Client: The target is an HTH hxlR-type domain-containing protein: MKSETENNCLTGDYGFENIERLVTMIGGKWKIQIIYHLSGNPNIRYGQLKRKIPEVSHKILSAQLKDLEKDKLILRIEHDEVVPRVEYLLTELGRSLLPVYEVFGNWCDENKHIFRRVEI

The starting antibody Fv, numbered sequentially along each chain, is: VH: EVQLVQSGAEVKKPGASVKVSCKASGYTFTGSYMHWVRQAPGQGLEWIGGIDPAIDFTKYRRKFQGRVTMTADTSTSTVYMELSSLRSEDTAVYYCTRSDLSKIPTYFDYWGQGTLVTVSS VL: DVQVTQSPSSLSASVGDRVTITCRSSQSLKGRFTPDDFSWYLHKPGKAPQLLIYGASNRASGVPDRFSGSGSGTDFTLTISSLQPEDFATYYCLQYYNTLFTFGQGTKVEIK

This is the structural model for those sequences.
């Protein structure tokens, strides 16, 4: 049985449903920072990641990691050693988001003026 | 210590399908992106696609989309590539290889021995 | 899709010669999230390909120091500083971008 016609996120029969799901998967305050640090630090442990994002609470970081794992963007690796060792890495799906974030970064660079309104 | 051992050579007729296996050992299977690469006689290396077994994620080169299916069995640490609607130009040596998702940057570090698939009338 | 153009397609050289092979990609690898995902392989008939260089410039374990890689962004180069008899093979570059892997067309290095 052949599949139906192509389903584009913005032009297909789904309307905006898939792009809205993506926003839910990667949205929020912390997920881009987690993905960024995993992209530069494979095999990172929880404590190492917490030190790279010192402003996040332990409770929130743990919940964010669980969400990312549920969405299949990261993998939690538990090594079978005398002292338990848990590491995190990006899945191939998670790595596929890195070019998307690069586009976001480029857009922000081109439009820096809209972000200068913060009083110190 | 890392080994990728592929299934044996196949001879097929045009229009048939072939399924090649690649059994991995010596590492944590679910931390790798597994790939199939082929070389037809007189041609260069060609990436066909890959599978992330931990999440059953597949990606195929556009040219093979619709003819290739890659699957993994994590209980046996084995990946499979099935190529359908075979043509004479699909005659090639097919390699499995891996990229370690726990390492940066990305490259193919270990390779299977290759599987010759011959498509002839 | 990313396109990777490798040159030359073939060359003849003598033992001791310096050999240079180039690849040019349609997609820049310069980004703030990833290192250069560019690698070089050696392939001899009847054998599986062998990794030479990863991350544009890092030699794989056991690869002789006559092999070196350089480049960034879109232009990448493999250099063999002094060709040895065992270096006659076909060489391939490989780029990873956005879950896809693209080989160059290959460079066959033959002895004169």
């Amino acid at each position: 049985m052949k599949s139906e016609t192509e389903n584009n996120c913005l032009t297909g029969d789904y309307g905006f449903e898939n792009i809205e799901r993506l926003v839910t998967m990667i949205g929020g305050k912390w997920k881009i920072q987690i993905i960024y640090h995993l992209s530069g630090n494979p095999n990172i442990r929880y404590g190492q990641l917490k030190r790279k994002i010192p402003e996040v609470s332990h409770k929130i970081l743990s919940a964010q990691l669980k969400d990312l794992e549920k969405d299949k963007l990261i993998l939690r690796i538990e090594h079978d050693e005398v002292v338990p060792r848990v590491e995190y890495l990006l899945t191939e799906l998670g790595r596929s988001l890195l070019p998307v974030y690069e586009v976001f970064g480029n857009w922000c660079d081109e439009n820096k003026h809209i972000f200068r309104r913060v009083e110190i | 210590e890392v080994q990728l051992v592929q299934s044996g050579a196949e001879v097929k007729k045009p229009g048939a399908s072939v399924k090649v296996s690649c059994k991995a050992s010596g590492y944590t299977f679910t931390g790798s992106y597994m790939h199939w690469v082929r070389q037809a006689p007189g041609q260069g290396l060609e990436w066909i696609g890959g599978i992330d077994p931990a999440i059953d994620f597949t990606k195929y080169r556009r040219k093979f989309q619709g003819r290739v299916t890659m699957t993994a069995d994590t209980s046996t640490s084995t990946v499979y590539m099935e190529l359908s609607s075979l043509r004479s130009e699909d005659t090639a040596v097919y390699y499995c290889t891996r990229s370690d998702l726990s390492k940066i940057p990305t490259y193919f570090d270990y390779w299977g021995q290759g599987t010759l698939v011959t498509v002839s009338s | 899709d990313v396109q990777v153009t490798q040159s030359p397609s073939s060359l003849s050289a003598s033992v001791g010669d310096r050999v240079t092979i180039t690849c040019r990609s349609s997609q820049s690898l310069k980004g703030r999230f990833t290192p250069d995902d560019f690698s070089w392989y050696l392939h001899k008939p009847g054998k599986a390909p062998q990794l030479l260089i990863y991350g544009a410039s890092n030699r794989a374990s056991g690869v002789p120091d006559r092999f070196s890689g350089s480049g960034s962004g879109t232009d990448f180069t493999l250099t063999i500083s002094s060709l040895q008899p065992e270096d006659f093979a076909t060489y391939y570059c490989l780029q990873y971008y956005n879950t896809l892997f693209t080989f160059g067309q290959g460079t066959k290095v033959e002895i004169k």

Consultant: The structures and binding effects discussed here, however plausible, are computed rather than measured.

Client: In the first round, light T99 rests against target E92 and S96. What is the expected binding outcome of light T99->S?

Consultant: Probably improved binding, so this becomes the running best. Serine stays against target E92 and adds a hydrogen bond to it, while light F33 loses its packing against target E102. Dropping the methyl group likely lets the hydroxyl turn toward the carboxylate.

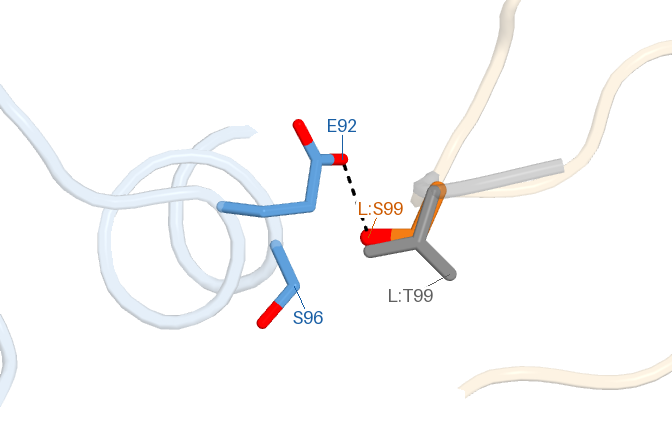
Light T99->S near target E92 and S96, with the old side chain gray, the new one orange and target residues blue. Each close-up shows one of several predicted models, with close polar atoms joined by dashes; only those that persist from model to model count as bonds in the text.

Client: Heavy S102 grazes target P42, N43 and L89, and light F33 sits against target Y36, L98 and Y101. Compared with the running best, does heavy S102->Y + light F33->M improve binding?

Consultant: No, predicted binding declines. The tyrosine packs against target N43, I77 and L89, but methionine loses target L98. A flexible chain may cover that hydrophobic patch less well than a ring, though either mutation could be responsible.

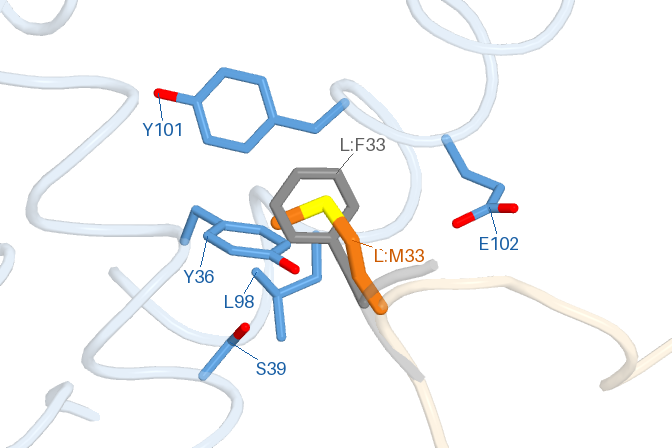
Light F33->M with target Y36, L98, Y101 and E102.

Client: Heavy Y33 lies against target E92, and light F33 covers that same patch. Does heavy Y33->R + light F33->Y weaken the interaction?

Consultant: Yes, the predicted interaction is far weaker. Yet arginine forms a salt bridge with target E92, and tyrosine keeps the patch and adds packing against target E102. The contacts don't explain the drop; burying more polar groups is one possible cost.

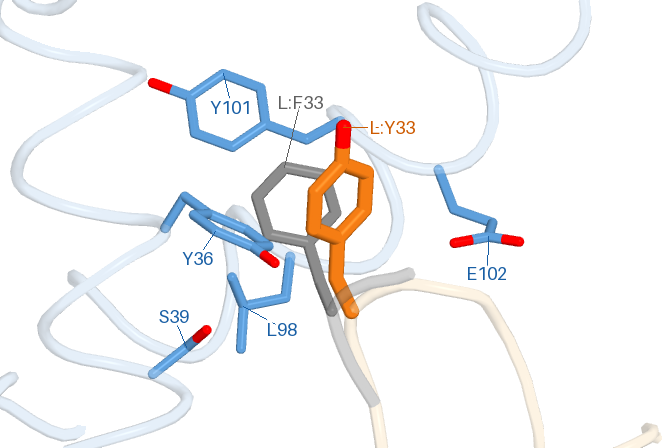
Light F33->Y with target Y36, L98, Y101 and E102.

Client: With light F33 on that patch and light S99 hydrogen-bonded to target E92, what is expected from light F33->L + light S99->G?

Consultant: Probably diminished binding. Leucine misses target L98, glycine has no hydroxyl for target E92, and heavy L101 loses its packing against target R95. Any of these losses could contribute.

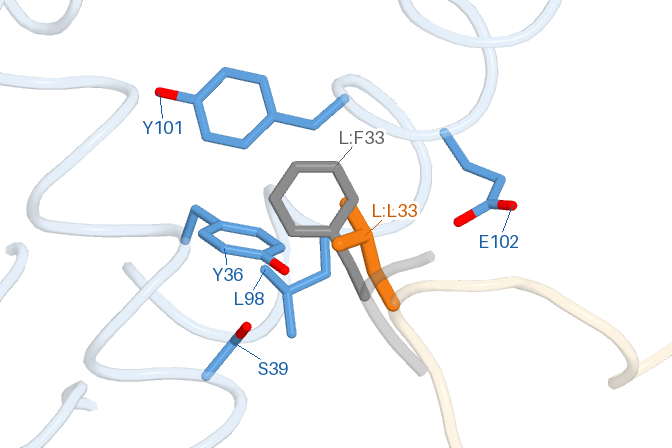
Light F33->L with target Y36, L98, Y101 and E102.

Client: Heavy I104, in CDR-H3, contacts target S39, G40 and P42. Does heavy I104->V bind better than the running best?

Consultant: No, predicted binding is on a par, and isoleucine stays. The shorter valine keeps only target P42, while light F33 regains packing against target E102. The lost contacts seem to be minor or compensated.

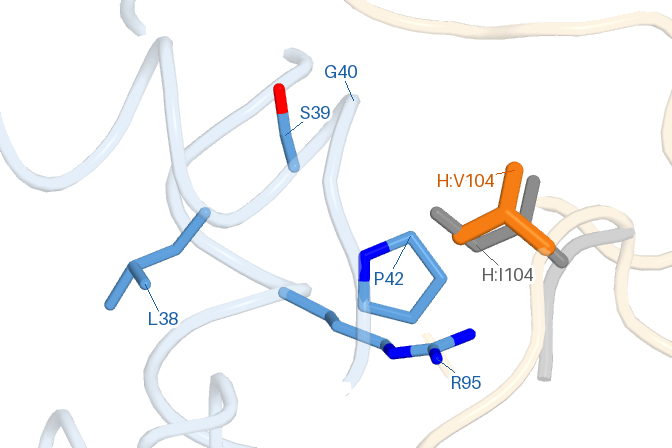
Heavy I104->V beside target S39, G40 and P42.

Client: Heavy I55 meets target K72 and T91, light G31 skims target E102, and light Y97 and N98 rest on target P99. Does heavy I55->T + light G31->T + light Y97->W + light N98->P weaken the interaction?

Consultant: Yes, greatly, by prediction. The new light residues all make contact, but heavy T55 loses target T91. Heavy D52 also lets go of target E92, and heavy L101 loses its backbone hydrogen bond to target R95. That suggests a disturbed CDR-H2 grip, although no single mutation can be blamed.

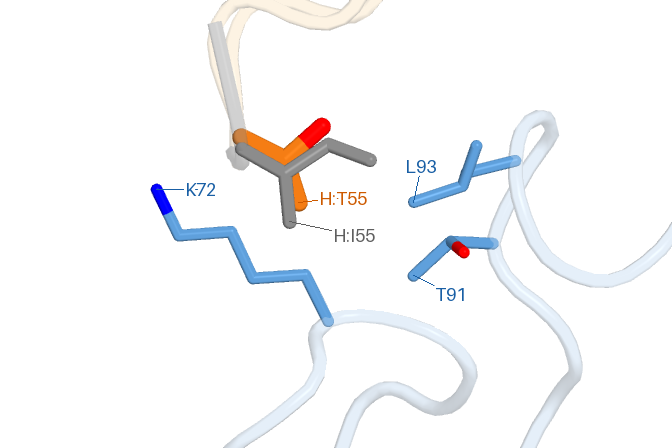
Heavy I55->T beside target K72, T91 and L93.

Client: Heavy L101 packs against target E92 and R95, with a backbone hydrogen bond to the latter, and light S99 bonds to target E92. What should we expect of heavy L101->E + light S99->L?

Consultant: Probably much diminished binding. No reliable bound arrangement emerges, so the new contacts are unknown. Plausibly, glutamate repels target E92 while leucine deprives it of a hydrogen-bond partner.

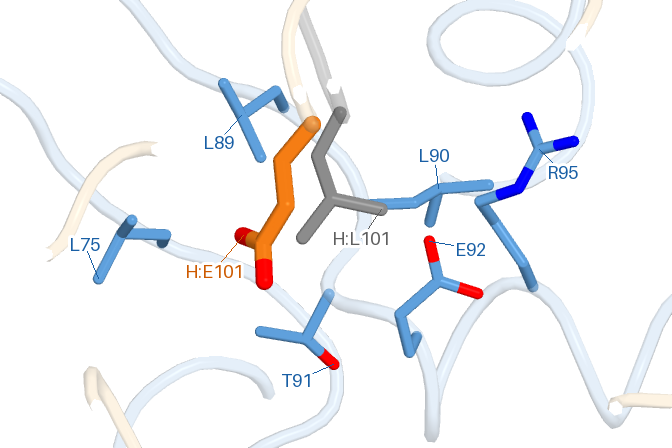
Heavy L101->E with target L89, T91, E92 and R95.

Client: Heavy T30 only brushes target L75, as heavy S102 does target P42, N43 and L89. Does heavy T30->Y + heavy S102->T improve on the running best?

Consultant: Yes, predicted binding improves, and both mutations carry forward. The tyrosine still only brushes target L75, but threonine settles against target N43 and L89. Heavy L101 gains packing against target T91, and light F33 against target E102. Threonine's extra methyl may fill a small gap, though its effect isn't isolated.

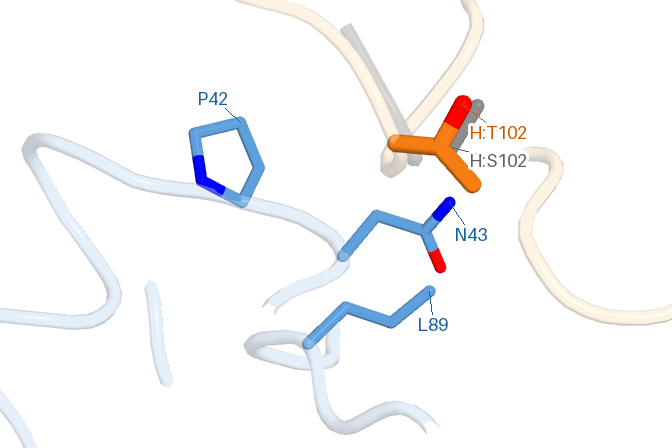
Heavy S102->T near target P42, N43 and L89.

Client: Heavy G31 grazes target L75 and L89. Heavy D52 lies against target E92 and hydrogen-bonds to its backbone, while heavy P105 and light F38 make no lasting contact. Does heavy G31->P + heavy D52->Q + heavy P105->G + light F38->L weaken the interaction?

Consultant: No, the modelled interaction tightens, and all four join the running best. Proline reaches target I77, and glutamine keeps the backbone bond while adding target T91. Glycine skims target R95, and leucine stays out of contact. Heavy Y30 now packs against target L75, and heavy T106 and light Y96 against target R95, although heavy L101 and K103 lose their backbone bonds to that arginine. Broader packing and one less negative charge beside target E92 may both help.

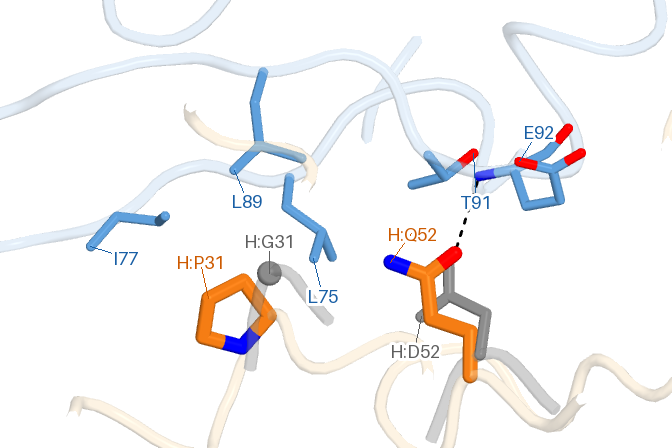
Heavy D52->Q + heavy G31->P with target L75, I77, T91 and E92.

Client: Heavy I55 touches target K72 and T91, and heavy I104 touches target G40 and P42. What is the expected outcome of heavy I55->L + heavy I104->L?

Consultant: Probably much weaker binding. Both leucines keep those contacts, and heavy L55 adds target L75, while heavy L101 loses target T91. Such modest changes don't account for so large a drop.

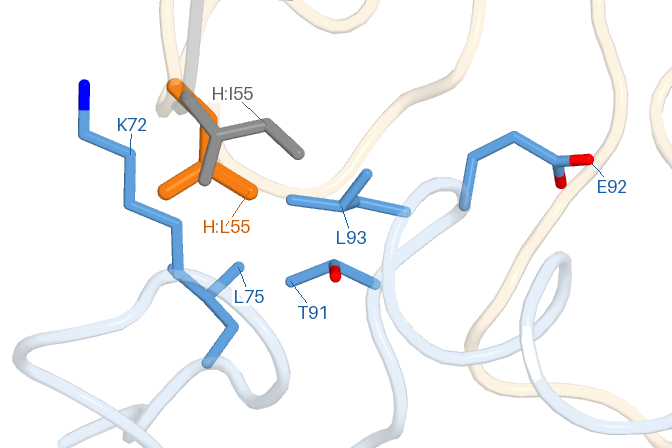
Heavy I55->L near target K72, L75 and T91.

Client: Heavy S99, in CDR-H3, has no persistent contact with the target. Does the heavy S99->V version bind better?

Consultant: No, computed binding is about level, so serine stays. Valine makes no steady contact either, which probably explains the tolerance, although heavy L101 loses packing against target T91 and heavy T106 against target R95.

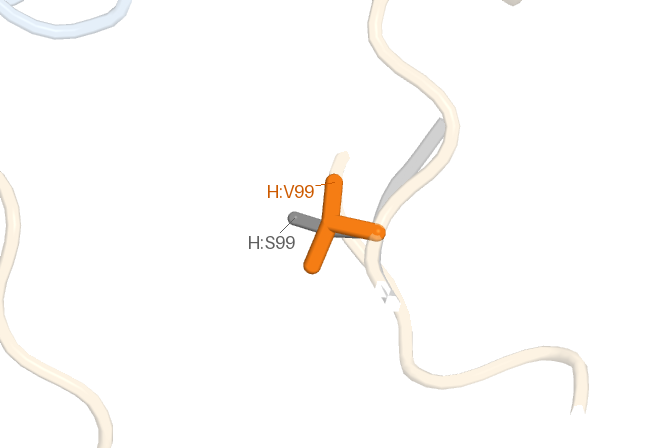
Heavy S99->V, with no target residue near enough to draw.

Client: Heavy Y33 rests on target E92, and heavy L101 on target T91 and R95. Does heavy Y33->E + heavy L101->I weaken the interaction?

Consultant: Yes, it is predicted to. Glutamate forms a salt bridge with target R95 but sits close to the like-charged target E92. Isoleucine trades both of leucine's contacts for target L89. Repulsion and displaced packing may outweigh the new bridge.

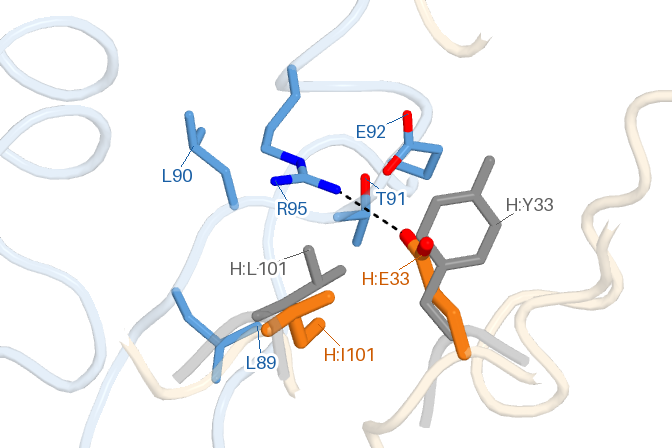
Heavy L101->I + heavy Y33->E with target L89, T91, E92 and R95.

Client: Heavy P31 contacts target I77, heavy T102 contacts target N43, light S99 bonds to target E92, and light F101 has no steady partner. What is expected from heavy P31->R + heavy T102->S + light S99->T + light F101->Y?

Consultant: Probably diminished binding. Arginine lies along target L75 and I77, serine makes a backbone hydrogen bond to target N43, and tyrosine grazes target E92 and R95. Threonine meets target S96 but loses the bond to target E92. That reverses the first round's mutation, so it likely contributes.

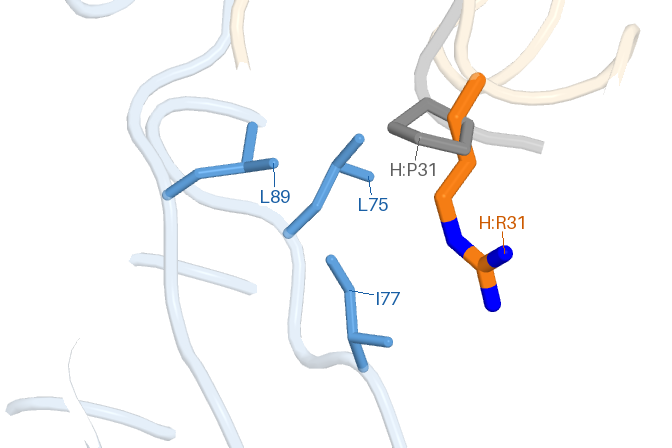
Heavy P31->R beside target L75, I77 and L89.

Client: Heavy T102 meets target N43, and heavy Y107 has no stable contact. Light T34 touches target L98 and P99, and light N98 touches that proline too. Does heavy T102->P + heavy Y107->F + light T34->P + light N98->Y beat the running best?

Consultant: No, predicted binding declines. Heavy P102 only skims target P42 and N43, heavy F107 stays clear, and light P34 shifts to target G40. Light Y98 covers target L98 and P99, but heavy Y30 and L101 lose their packing. The prolines may reshape their loops unfavorably.

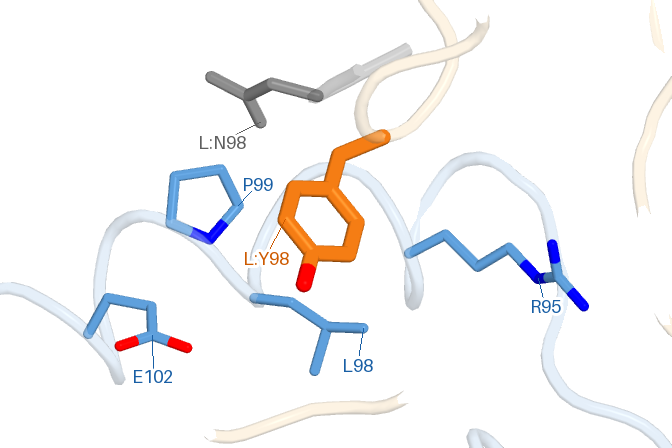
Light N98->Y near target R95, L98 and P99, with the old binder laid onto the new pose.

Client: Heavy I55 sits on target K72 and T91, and heavy K103 brushes target P42. Heavy T106 hydrogen-bonds to target R95, as light S99 does to target E92. Does heavy I55->Y + heavy K103->R + heavy T106->I + light S99->T weaken the interaction?

Consultant: Yes, the predicted weakening is large. Tyrosine adds target L75 and a hydrogen bond to the backbone of target I74, while arginine still only brushes target P42. However, heavy I106 and light T99 lack the old hydrogen bonds, and heavy Y30 and L101 lose their packing. Those losses likely outweigh the gains.

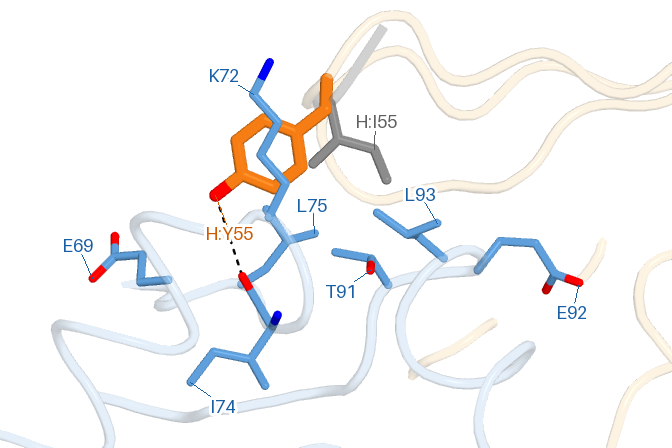
Heavy I55->Y among target K72, I74, L75 and T91.

Client: Heavy P31 rests on target I77, and heavy Y33 on target E92. What is the expected outcome of heavy P31->F + heavy Y33->G?

Consultant: Probably weaker binding. Phenylalanine spans target I77 and L89, but glycine hardly reaches target E92. That glutamate gains a hydrogen bond from heavy H35 and loses one from light Y96. Removing the tyrosine ring may leave a gap that the rearrangement cannot fill.

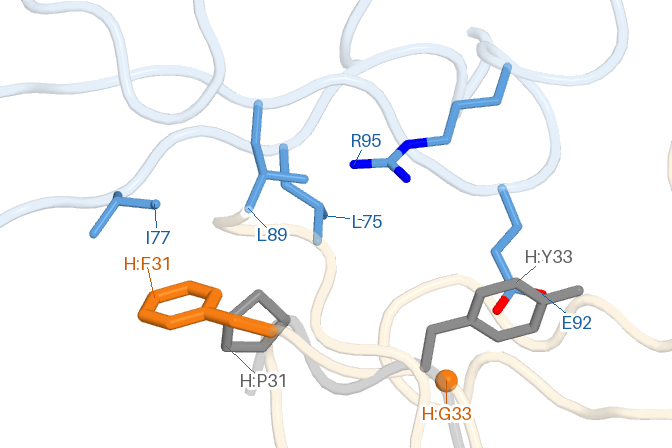
Heavy P31->F + heavy Y33->G with target I77, L89 and E92.

Client: Heavy K103 grazes target P42, light T34 touches target L98 and P99, light N98 touches target P99, and light S99 bonds to target E92. Does heavy K103->E + light T34->P + light N98->Y + light S99->T improve binding?

Consultant: No, modelled binding declines. Glutamate still grazes target P42, and tyrosine covers target L98 and P99, but proline only skims target S39 and G40. Threonine touches target E92 and S96 without the hydrogen bond, and heavy Y30 and L101 again lose their packing. The cost is probably shared.

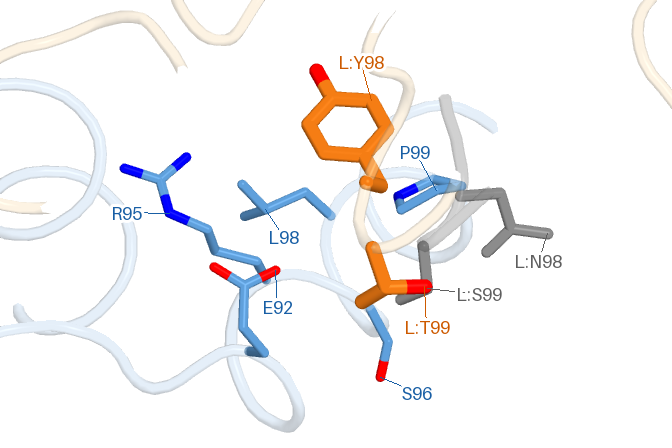
Light N98->Y + light S99->T with target E92, S96, L98 and P99.

Client: Which design is best overall?

Consultant: The one from round nine, predicted to bind far better than the start, with a confidently modelled interface. It carries heavy T30->Y + heavy G31->P + heavy D52->Q + heavy S102->T + heavy P105->G + light F38->L + light T99->S.

Its sequence is: VH: EVQLVQSGAEVKKPGASVKVSCKASGYTFYPSYMHWVRQAPGQGLEWIGGIQPAIDFTKYRRKFQGRVTMTADTSTSTVYMELSSLRSEDTAVYYCTRSDLTKIGTYFDYWGQGTLVTVSS VL: DVQVTQSPSSLSASVGDRVTITCRSSQSLKGRFTPDDLSWYLHKPGKAPQLLIYGASNRASGVPDRFSGSGSGTDFTLTISSLQPEDFATYYCLQYYNSLFTFGQGTKVEIK

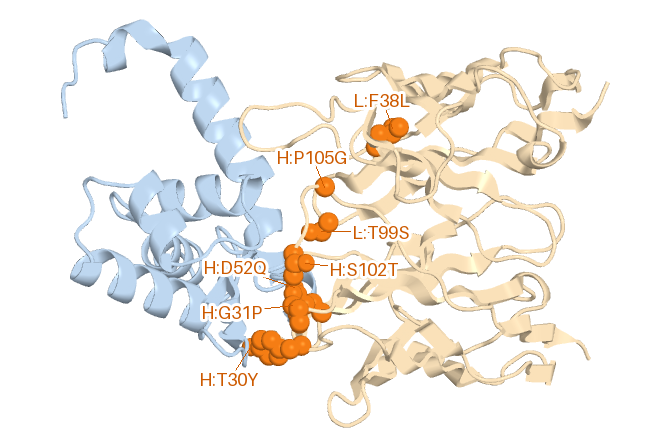
The whole final complex, with the target pale blue, the binder pale orange and side chains that differ from the start as orange spheres.

Client: What does this target want from a binder?

Consultant: The predictions favor surrounding target E92 with neutral hydrogen-bond donors and rings: heavy Y33, Q52 and F57, and light Y96 and S99. That serine is the only gain traced to a single mutation. Target R95 is best served by hydrophobic heavy L101 and the hydroxyl of heavy T106.

They also favor light F33's plain aromatic ring on target Y36, L98 and Y101, and branched heavy I55 on target K72 and T91. Compact heavy P31 and T102 meet target I77 and N43, respectively. Light R32, never varied, supplies a positive charge for target E102 and D109.

They disfavor charges at heavy 33 or 101, prolines at heavy 102 or light 34, and replacing heavy I55 or light F33, although those warnings all come from combined mutations. Extra contacts alone don't ensure better predicted binding, so preserve the network around target E92 and R95 first.